# Reshaping a nanobody against a histone deacetylase domain-containing protein

The target, a histone deacetylase domain-containing protein from Chytridiomycetes: MSGVIVEGTYPAAYTAAQVALTAGEILIKEKENAVFALCRPPGHHAHADLCGGYCYFNNACIATHYLIDNLNVGSVAILDIDFHHGNGSQSIFYDTSNPLYVSLHGALDYPYFTGGQDEKGHGDGMGFNINIPLPIGTQDEEYIAALSKAIDAYVKPHDPAVVVVSLGVDTFCNDPLGGFFLTTQCYLDIGRVIGRLQRPTLFVMEGGYALEEIGENVVNVLQGFEEAYARRKPE

The starting nanobody, numbered sequentially along its chain: QVQLVESGGGLVRTGGSLRLSCAASGSDLRIFGYKWYRQAPGLQREWIATIYVEGEILYASSVEGRFTGSRENEETVYLYLNNLEPEDTAVYYCEVHLAGRPRGYWGQGTQVTVSS

Predicted complex (target, then binder):
Amino acid sequence: MSGVIVEGTYPAAYTAAQVALTAGEILIKEKENAVFALCRPPGHHAHADLCGGYCYFNNACIATHYLIDNLNVGSVAILDIDFHHGNGSQSIFYDTSNPLYVSLHGALDYPYFTGGQDEKGHGDGMGFNINIPLPIGTQDEEYIAALSKAIDAYVKPHDPAVVVVSLGVDTFCNDPLGGFFLTTQCYLDIGRVIGRLQRPTLFVMEGGYALEEIGENVVNVLQGFEEAYARRKPE
Amino acid sequence: QVQLVESGGGLVRTGGSLRLSCAASGSDLRIFGYKWYRQAPGLQREWIATIYVEGEILYASSVEGRFTGSRENEETVYLYLNNLEPEDTAVYYCEVHLAGRPRGYWGQGTQVTVSS
């Protein structure tokens, strides 16, 4: 599933990357708990030298580089919750130990050749790429359990200064391009699980094609995040 | 400052075994995990194993089945080297990754020499 390249493609893709950069800057310089970068087109399939899956620039990775190199935030974890494996994001950071990349995605689906649990990084990045493929048909309870387990096993012990969420809502039960059966209520729970980390979080929009529900599902993640973040005492 | 000390290297015959240890010290240690590497003369450093703070241990295919990692506690990990062969001769390094820190900290290495 490839994106079409037309005259407007570069300006739109460039603007999406700029939105992610600005959101990262606001998160840190305004000391916000969360910022949402409404990026279109999405980014997590884009490699340093390849594009695909409607992705042209990798917005989340560009923002992550900016956070690390320009804003000096320290350690970053990327939590990719789009239904499709973020093969571009994995490729970009595969050889590095900052950021930690964690992806929950549909097993044996687009991009088809990546996202296996055996893909754990390379060189200095060994142990900093975590793939969690889930069965097609995964529902709320199983998804939240897997997400919570991934956070407890990898993200919490890593203790990042900033979390970057590649936020796809193509995990929704009525999404035409996804394969999970998550309900709108699940996105509140997703937000709550992430918010319990109590870390500044940059949400970067990825996939989501159930047009009537996309707004509600995204708002539910942000709302669940805010609720859970507010209930924990600051460190 | 965080310090790592590897120990347990030495001279061993082909087929022999060694236990390497890696001890972290310093103030406010919160550990995410450890990585073991080795570097033979004239070669690039090779990743051997990753030991996360929570249970999981990853191994390079070149050593899987012969090498075993373990944690004694948060500040000390081991690498058991079994059925050693001359090509396992190298300096073995430990790296610790701390919670909240973007870079790992390295030890100075311990020499393992396998004689025929």

All structures and outcomes here are computed rather than measured, so every statement about binding is a prediction.

## Lysine in place of Glu54, aspartate in place of Leu58

In the binder's CDR2, Glu54 grazes the target's Ala153 and Leu58 rests against its Lys120. What happens when one reverses its charge and the other acquires one?

Result: The pair is predicted to diminish binding, so the starting design remains the incumbent. Asp58 forms a salt bridge with Lys120, while Lys54 still only grazes Ala153. The binder's Phe32 and Tyr52 lose their packing on the target's Tyr154, which may outweigh the new bridge.

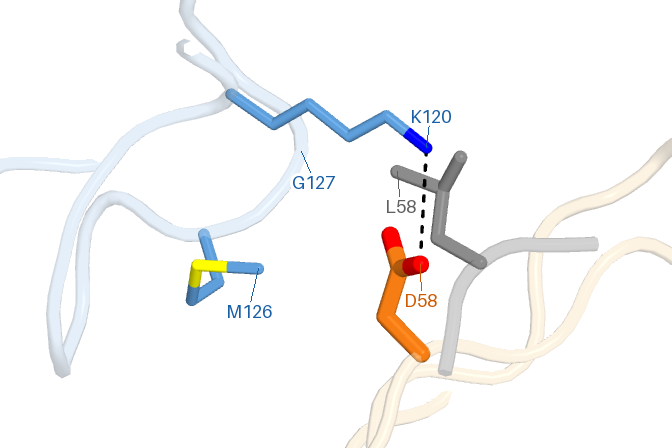
Aspartate in place of Leu58 near the target's Lys120, Met126 and Gly127, with the old side chain gray, the new one orange and target residues blue. Each close-up shows one of several predicted models, with close polar atoms joined by dashes; only those that persist from model to model count as bonds in the text.

## Tyrosine in place of Lys35, valine in place of Thr50

Lys35 in CDR1 hydrogen-bonds to the backbone of the target's Asp124 and Met126, and Thr50 in CDR2 brushes Met126 and Gly127. How do less polar side chains fare here?

Result: The predicted effect is strongly negative. Tyr35 lies against the target's Gly127 and Phe128, and Val50 finds no lasting contact. Ring packing probably cannot replace the hydrogen bonds that lysine's amine donates to this loop.

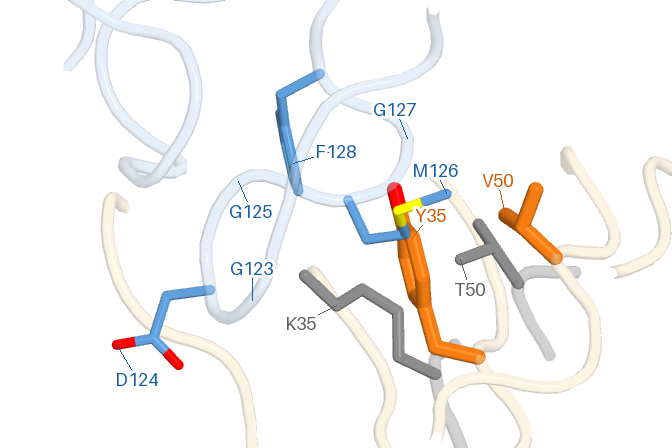
Tyrosine in place of Lys35 and valine in place of Thr50, beside target residues Gly123 through Phe128.

## Isoleucine in place of Lys35, leucine in place of Ala99

Lys35 bonds to the target's loop backbone, while Ala99 in CDR3 skims the target's Pro157, His158 and Asp159. What do branched hydrocarbons do at both sites?

Result: This variant is predicted to diminish binding sharply, and no reliable complex emerges. Isoleucine cannot donate lysine's hydrogen bonds, a plausible cause, though leucine may also crowd its site.

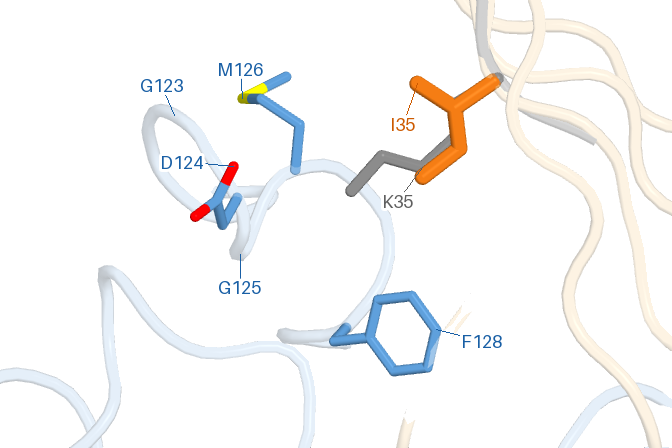
Isoleucine in place of Lys35, laid onto the incumbent's pose near the target's Asp124, Met126 and Phe128.

## Leucine in place of Arg30, asparagine in place of Gly100

Arg30 in CDR1 forms a salt bridge with the target's Asp159. The backbone of Gly100 in CDR3 hydrogen-bonds to the target's Ser75, His158 and Asp159. What follows from changing both?

Result: A large negative effect is predicted, with the binder's placement uncertain. Leucine cannot form the salt bridge, and asparagine may hinder the backbone's close approach, but their shares cannot be separated.

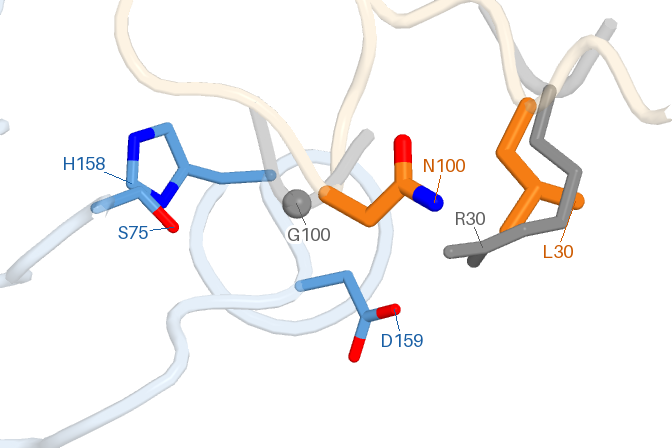
Leucine in place of Arg30 and asparagine in place of Gly100, laid onto the incumbent's pose by the target's Ser75, His158 and Asp159.

## Serine in place of Ala99 and Gly100, isoleucine in place of Pro102

In CDR3, Ala99 skims the target around His158, Gly100 bonds there through its backbone, and Pro102 sits against the target's Gly74. How does the loop respond to these substitutions?

Result: They are predicted to diminish binding greatly, and the complex cannot be modeled with confidence. Glycine permits unusual backbone angles and proline restricts them, so replacing both may reshape the loop.

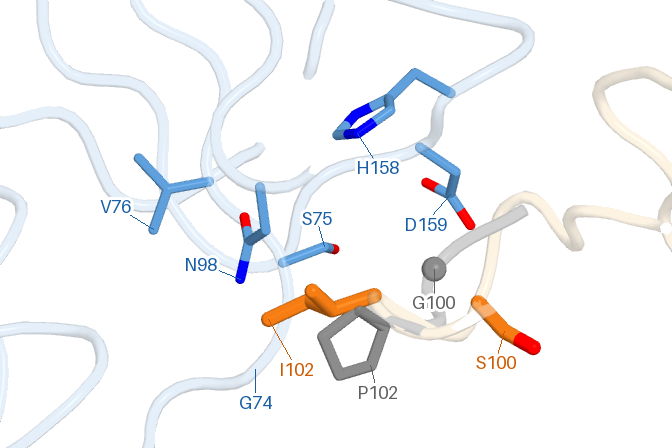
Serine in place of Gly100 and isoleucine in place of Pro102, laid onto the incumbent's pose near the target's Gly74, Ser75, His158 and Asp159.

## Leucine in place of Gly33, aspartate in place of Leu58

Gly33 in CDR1 has no lasting target contact, and Leu58 rests against the target's Lys120. What comes of adding bulk to one and charge to the other?

Result: The pair is predicted to boost binding and becomes the incumbent. Leu33 packs against the target's Phe128, and Asp58 pairs with Lys120 as the binder's Glu56 loses that salt bridge. Asp58 also appeared in the first variant, so the difference likely reflects the added hydrophobic cover, the absence of Lys54, or both.

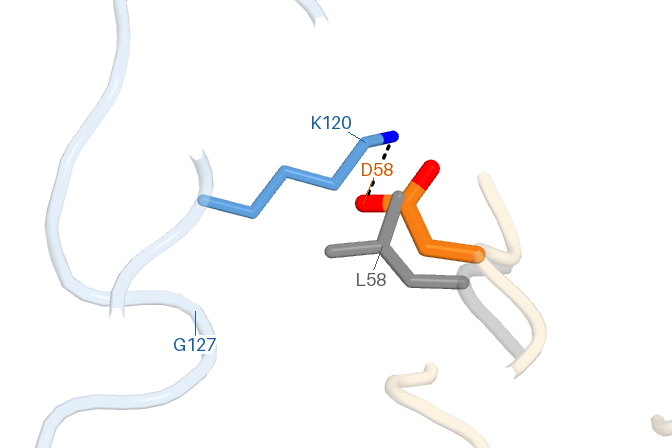
Aspartate in place of Leu58, with the target's Lys120 and Gly127.

## Glycine in place of Leu33, leucine in place of Glu56, proline in place of Asp58

Leu33 covers the target's Phe128, while in CDR2 Glu56 hydrogen-bonds to its Tyr154 and Asp58 pairs with its Lys120. What does a smaller residue 33 with a less acidic CDR2 bring?

Result: The predicted effect is heavily negative. Leu56 and Pro58 touch the same partners without the polar bonds, and Gly33 loses Phe128. The losses probably add up.

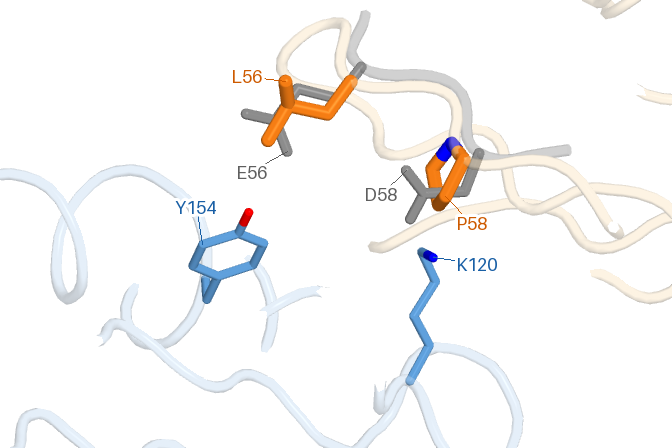
Leucine in place of Glu56 and proline in place of Asp58, with the target's Lys120 and Tyr154.

## Phenylalanine in place of Tyr52, tyrosine in place of Arg101

Tyr52 in CDR2 packs on the target's Gly127 and Tyr154 and hydrogen-bonds to the Gly127 backbone. Arg101 in CDR3 grazes the target's Ser75. How much do the hydroxyl and the charge matter?

Result: Predicted binding is essentially unchanged, and the incumbent stays. Phe52 loses the hydrogen bond but packs against the target's Gly127, Ile130 and Tyr154, while Tyr101 remains peripheral. The ring at 52 seems to matter more than its hydroxyl.

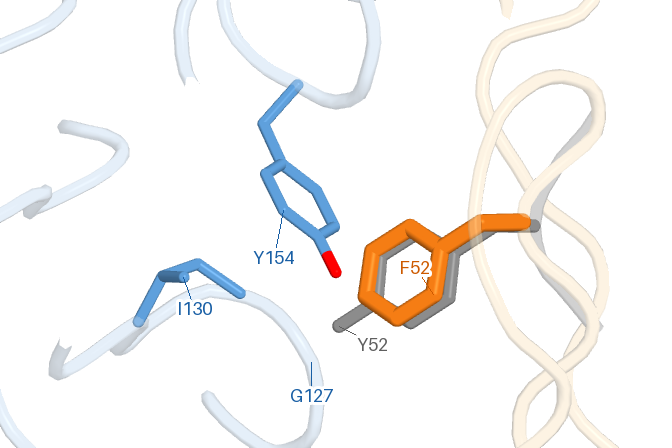
Phenylalanine in place of Tyr52, among the target's Gly127, Ile130 and Tyr154.

## Tyrosine in place of Phe32, glycine in place of Val53, asparagine in place of Arg101

Phe32 in CDR1 nestles among the target's Leu100, Phe128, Tyr154, Pro157 and His158. Val53 in CDR2 touches Pro157, and Arg101 grazes the target's Ser75. What if the ring gains a hydroxyl while the others shrink?

Result: The variant is predicted to diminish binding. Tyr32 bonds to the target's Gly127 backbone, but loses Leu100, and the binder's Tyr52 loses its own Gly127 bond. Gly53 and Asn101 make no lasting contact. A hydrogen bond is apparently just exchanged while packing is lost.

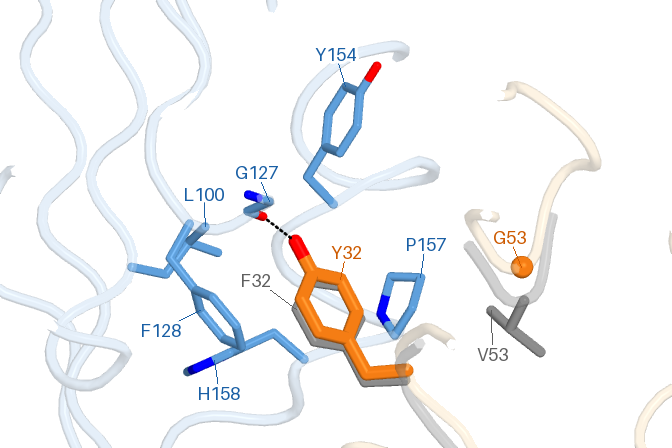
Tyrosine in place of Phe32 and glycine in place of Val53, near the target's Leu100, Gly127, Phe128, Tyr154, Pro157 and His158.

## Phenylalanine in place of Leu33, methionine in place of Glu54, leucine in place of Asp58

These binder residues meet the target's Phe128, Ala153 and Lys120, respectively. How does a more hydrophobic set compare?

Result: A steep negative effect is predicted. Phe33 adds contact with the target's Gly127 and Met54 with its Pro157, but Leu58 forfeits the salt bridge. The binder's Lys35 and framework Tyr37 lose backbone bonds to the target's Asp124 and Gly123, perhaps because the larger ring shifts the fit against that loop.

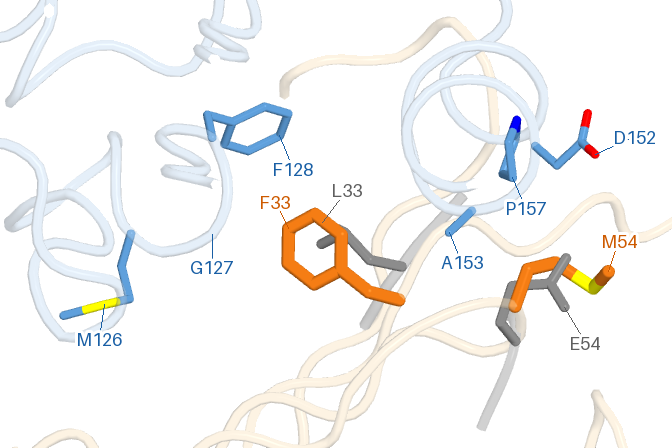
Phenylalanine in place of Leu33 and methionine in place of Glu54, near the target's Gly127, Phe128, Ala153 and Pro157.

## Tyrosine in place of Phe32, phenylalanine in place of Glu56

Phe32 fills the pocket lined by the target's Leu100, Phe128 and Tyr154, and Glu56 hydrogen-bonds to Tyr154. What does this aromatic pairing do?

Result: The predicted effect is negative. Phe56 finds no stable partner, Tyr32 again loses Leu100, and the binder's Tyr52 again loses its bond to the target's Gly127. The repetition suggests that a hydroxyl at 32 unsettles the pocket, though Phe56 may share the cost.

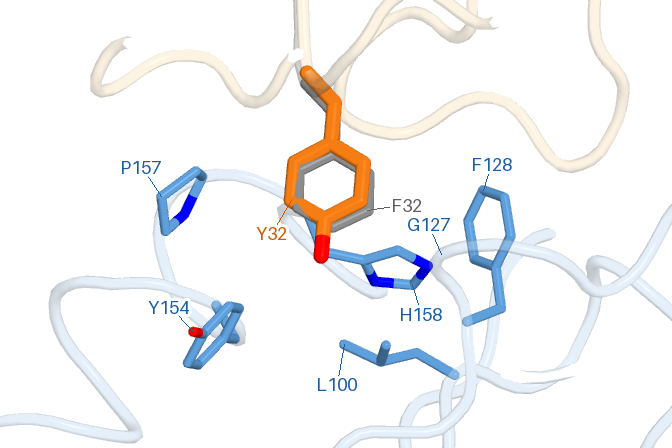
Tyrosine in place of Phe32, among the target's Leu100, Gly127, Phe128, Tyr154, Pro157 and His158.

## Valine in place of Ile31 and Glu54, lysine in place of Arg103

Ile31 in CDR1 and Arg103 in CDR3 make no lasting target contact, while Glu54 leans on the target's Ala153. What do these smaller side chains change?

Result: Together they are predicted to boost binding, and all are carried into the new incumbent. Val54 packs on the target's Ala153 and Pro157, while Val31 and Lys103 remain out of contact. Valine plausibly suits this nonpolar helix surface, but it is not tested alone, and Met54 reached the same residues in a variant that fared poorly.

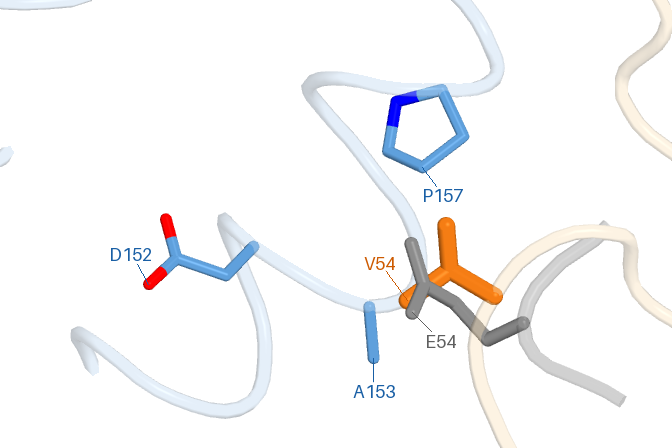
Valine in place of Glu54, beside the target's Asp152, Ala153 and Pro157.

## Valine in place of Phe32, serine in place of Arg101, tyrosine in place of Pro102

Phe32 occupies its pocket, Arg101 grazes the target's Ser75, and Pro102 rests on the target's Gly74 and Asn98. What happens when CDR1 loses an aromatic ring and CDR3 gains one?

Result: The variant is predicted to diminish binding markedly. Val32 only brushes the target's Pro157 and His158, and Ser101 loses contact. Tyr102 keeps proline's partners and adds a backbone bond to the target's Ser97, which probably cannot repay the emptied pocket.

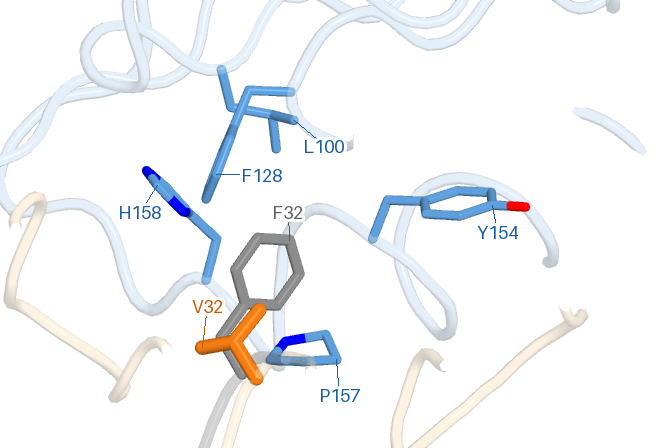
Valine in place of Phe32, with the target's Leu100, Phe128, Tyr154, Pro157 and His158.

## Aspartate in place of Gly100, lysine in place of Pro102

Gly100 bonds backbone to backbone with the target's His158, and Pro102 lies on its Gly74 and Asn98. How does CDR3 take to these charges?

Result: The effect on binding is predicted to be negative. Asp100 keeps the backbone bond. Lys102 trades Asn98 for a backbone bond to the target's Ser97, and the binder's Tyr37 loses its bond to the target's Gly123. Altered loop geometry may be responsible, but the contacts leave the cause unclear.

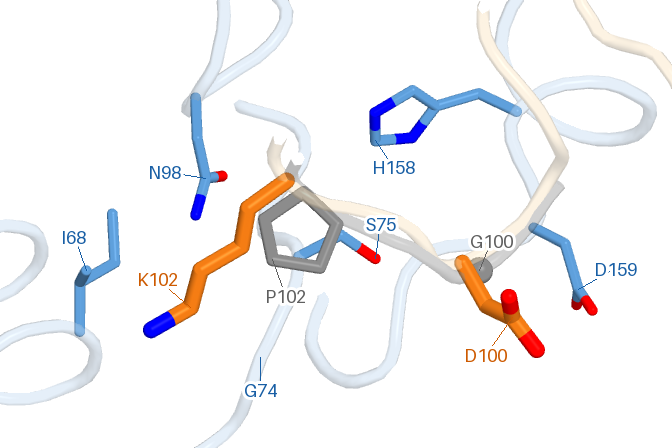
Aspartate in place of Gly100 and lysine in place of Pro102, near the target's Gly74, Ser75, Asn98, His158 and Asp159.

## Valine in place of Phe32, leucine in place of Lys35, asparagine in place of Tyr52

The binder's Phe32 and Tyr52 both press on the target's Tyr154, and Lys35 bonds to the backbone of the target's Asp124 and Met126. What do shorter side chains make of these sites?

Result: They are predicted to diminish binding severely, leaving no dependable model of the complex. Losing both rings and the amine likely removes too much support at once.

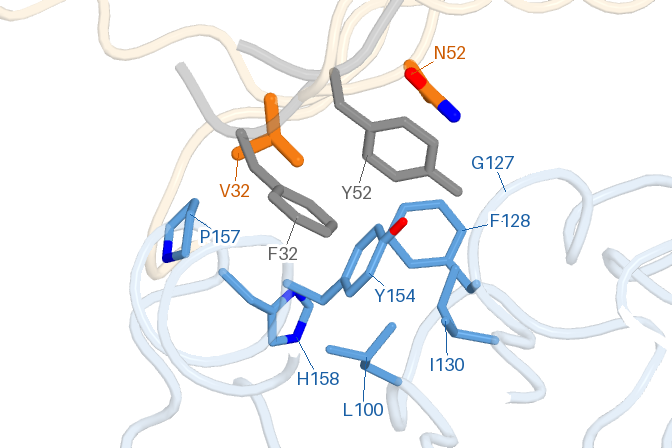
Valine in place of Phe32 and asparagine in place of Tyr52, near the target's Gly127, Phe128, Ile130 and Tyr154.

## Tyrosine in place of Phe32, valine in place of Tyr52

Phe32 sits in its pocket, and Tyr52 packs on the target's Gly127, Ile130 and Tyr154 while bonding to the Gly127 backbone. What if the binder's tyrosine is at 32 instead?

Result: The predicted effect is strongly negative, and the incumbent stays. Tyr32 takes over the Gly127 bond but loses the target's Leu100. Val52 makes no lasting contact, and the binder's Val54 slips off the target's Pro157. Since Phe52 was tolerated, the missing ring is a likely contributor.

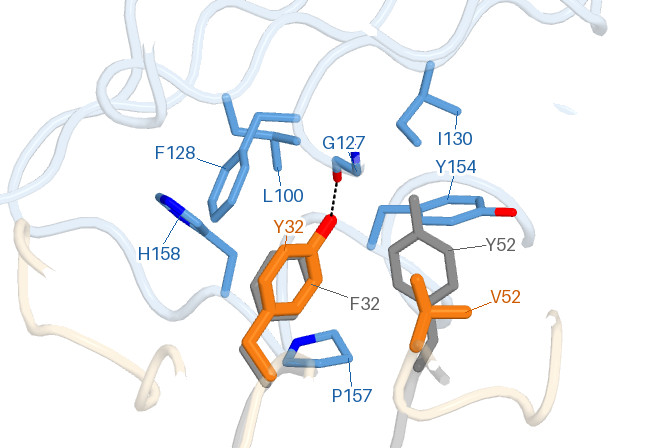
Tyrosine in place of Phe32 and valine in place of Tyr52, near the target's Leu100, Gly127, Phe128, Ile130 and Tyr154.

## The final design

The best design overall carries Val31, Leu33, Val54, Asp58 and Lys103. Its interface is modeled with confidence, and it is predicted to bind far better than the start.

Its sequence: QVQLVESGGGLVRTGGSLRLSCAASGSDLRVFLYKWYRQAPGLQREWIATIYVVGEIDYASSVEGRFTGSRENEETVYLYLNNLEPEDTAVYYCEVHLAGRPKGYWGQGTQVTVSS

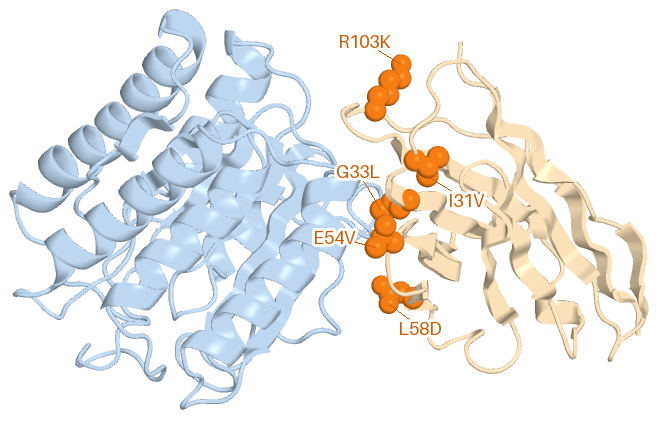
The whole final complex, with the target pale blue, the binder pale orange and side chains that differ from the start as orange spheres.

## What this target wants from a binder

The predictions favor a hydrophobic core over the target's Phe128, Tyr154 and Pro157: phenylalanine at binder position 32, leucine at 33, an aromatic ring at 52 and valine at 54. Around it they favor polar partners, with the binder's Lys35 and Tyr37 bonding to the target's loop from Gly123 to Met126, Asp58 facing the target's Lys120, and Arg30 facing its Asp159. In CDR3 they favor keeping Gly100 and Pro102, while position 101 appears more forgiving.

They disfavor shrinking the rings at 32 or 52, adding a hydroxyl at 32, replacing Lys35 or Glu56 with hydrophobic residues, and gaining new contacts at the expense of established ones. Because every variant combines substitutions, each of these preferences remains an inference.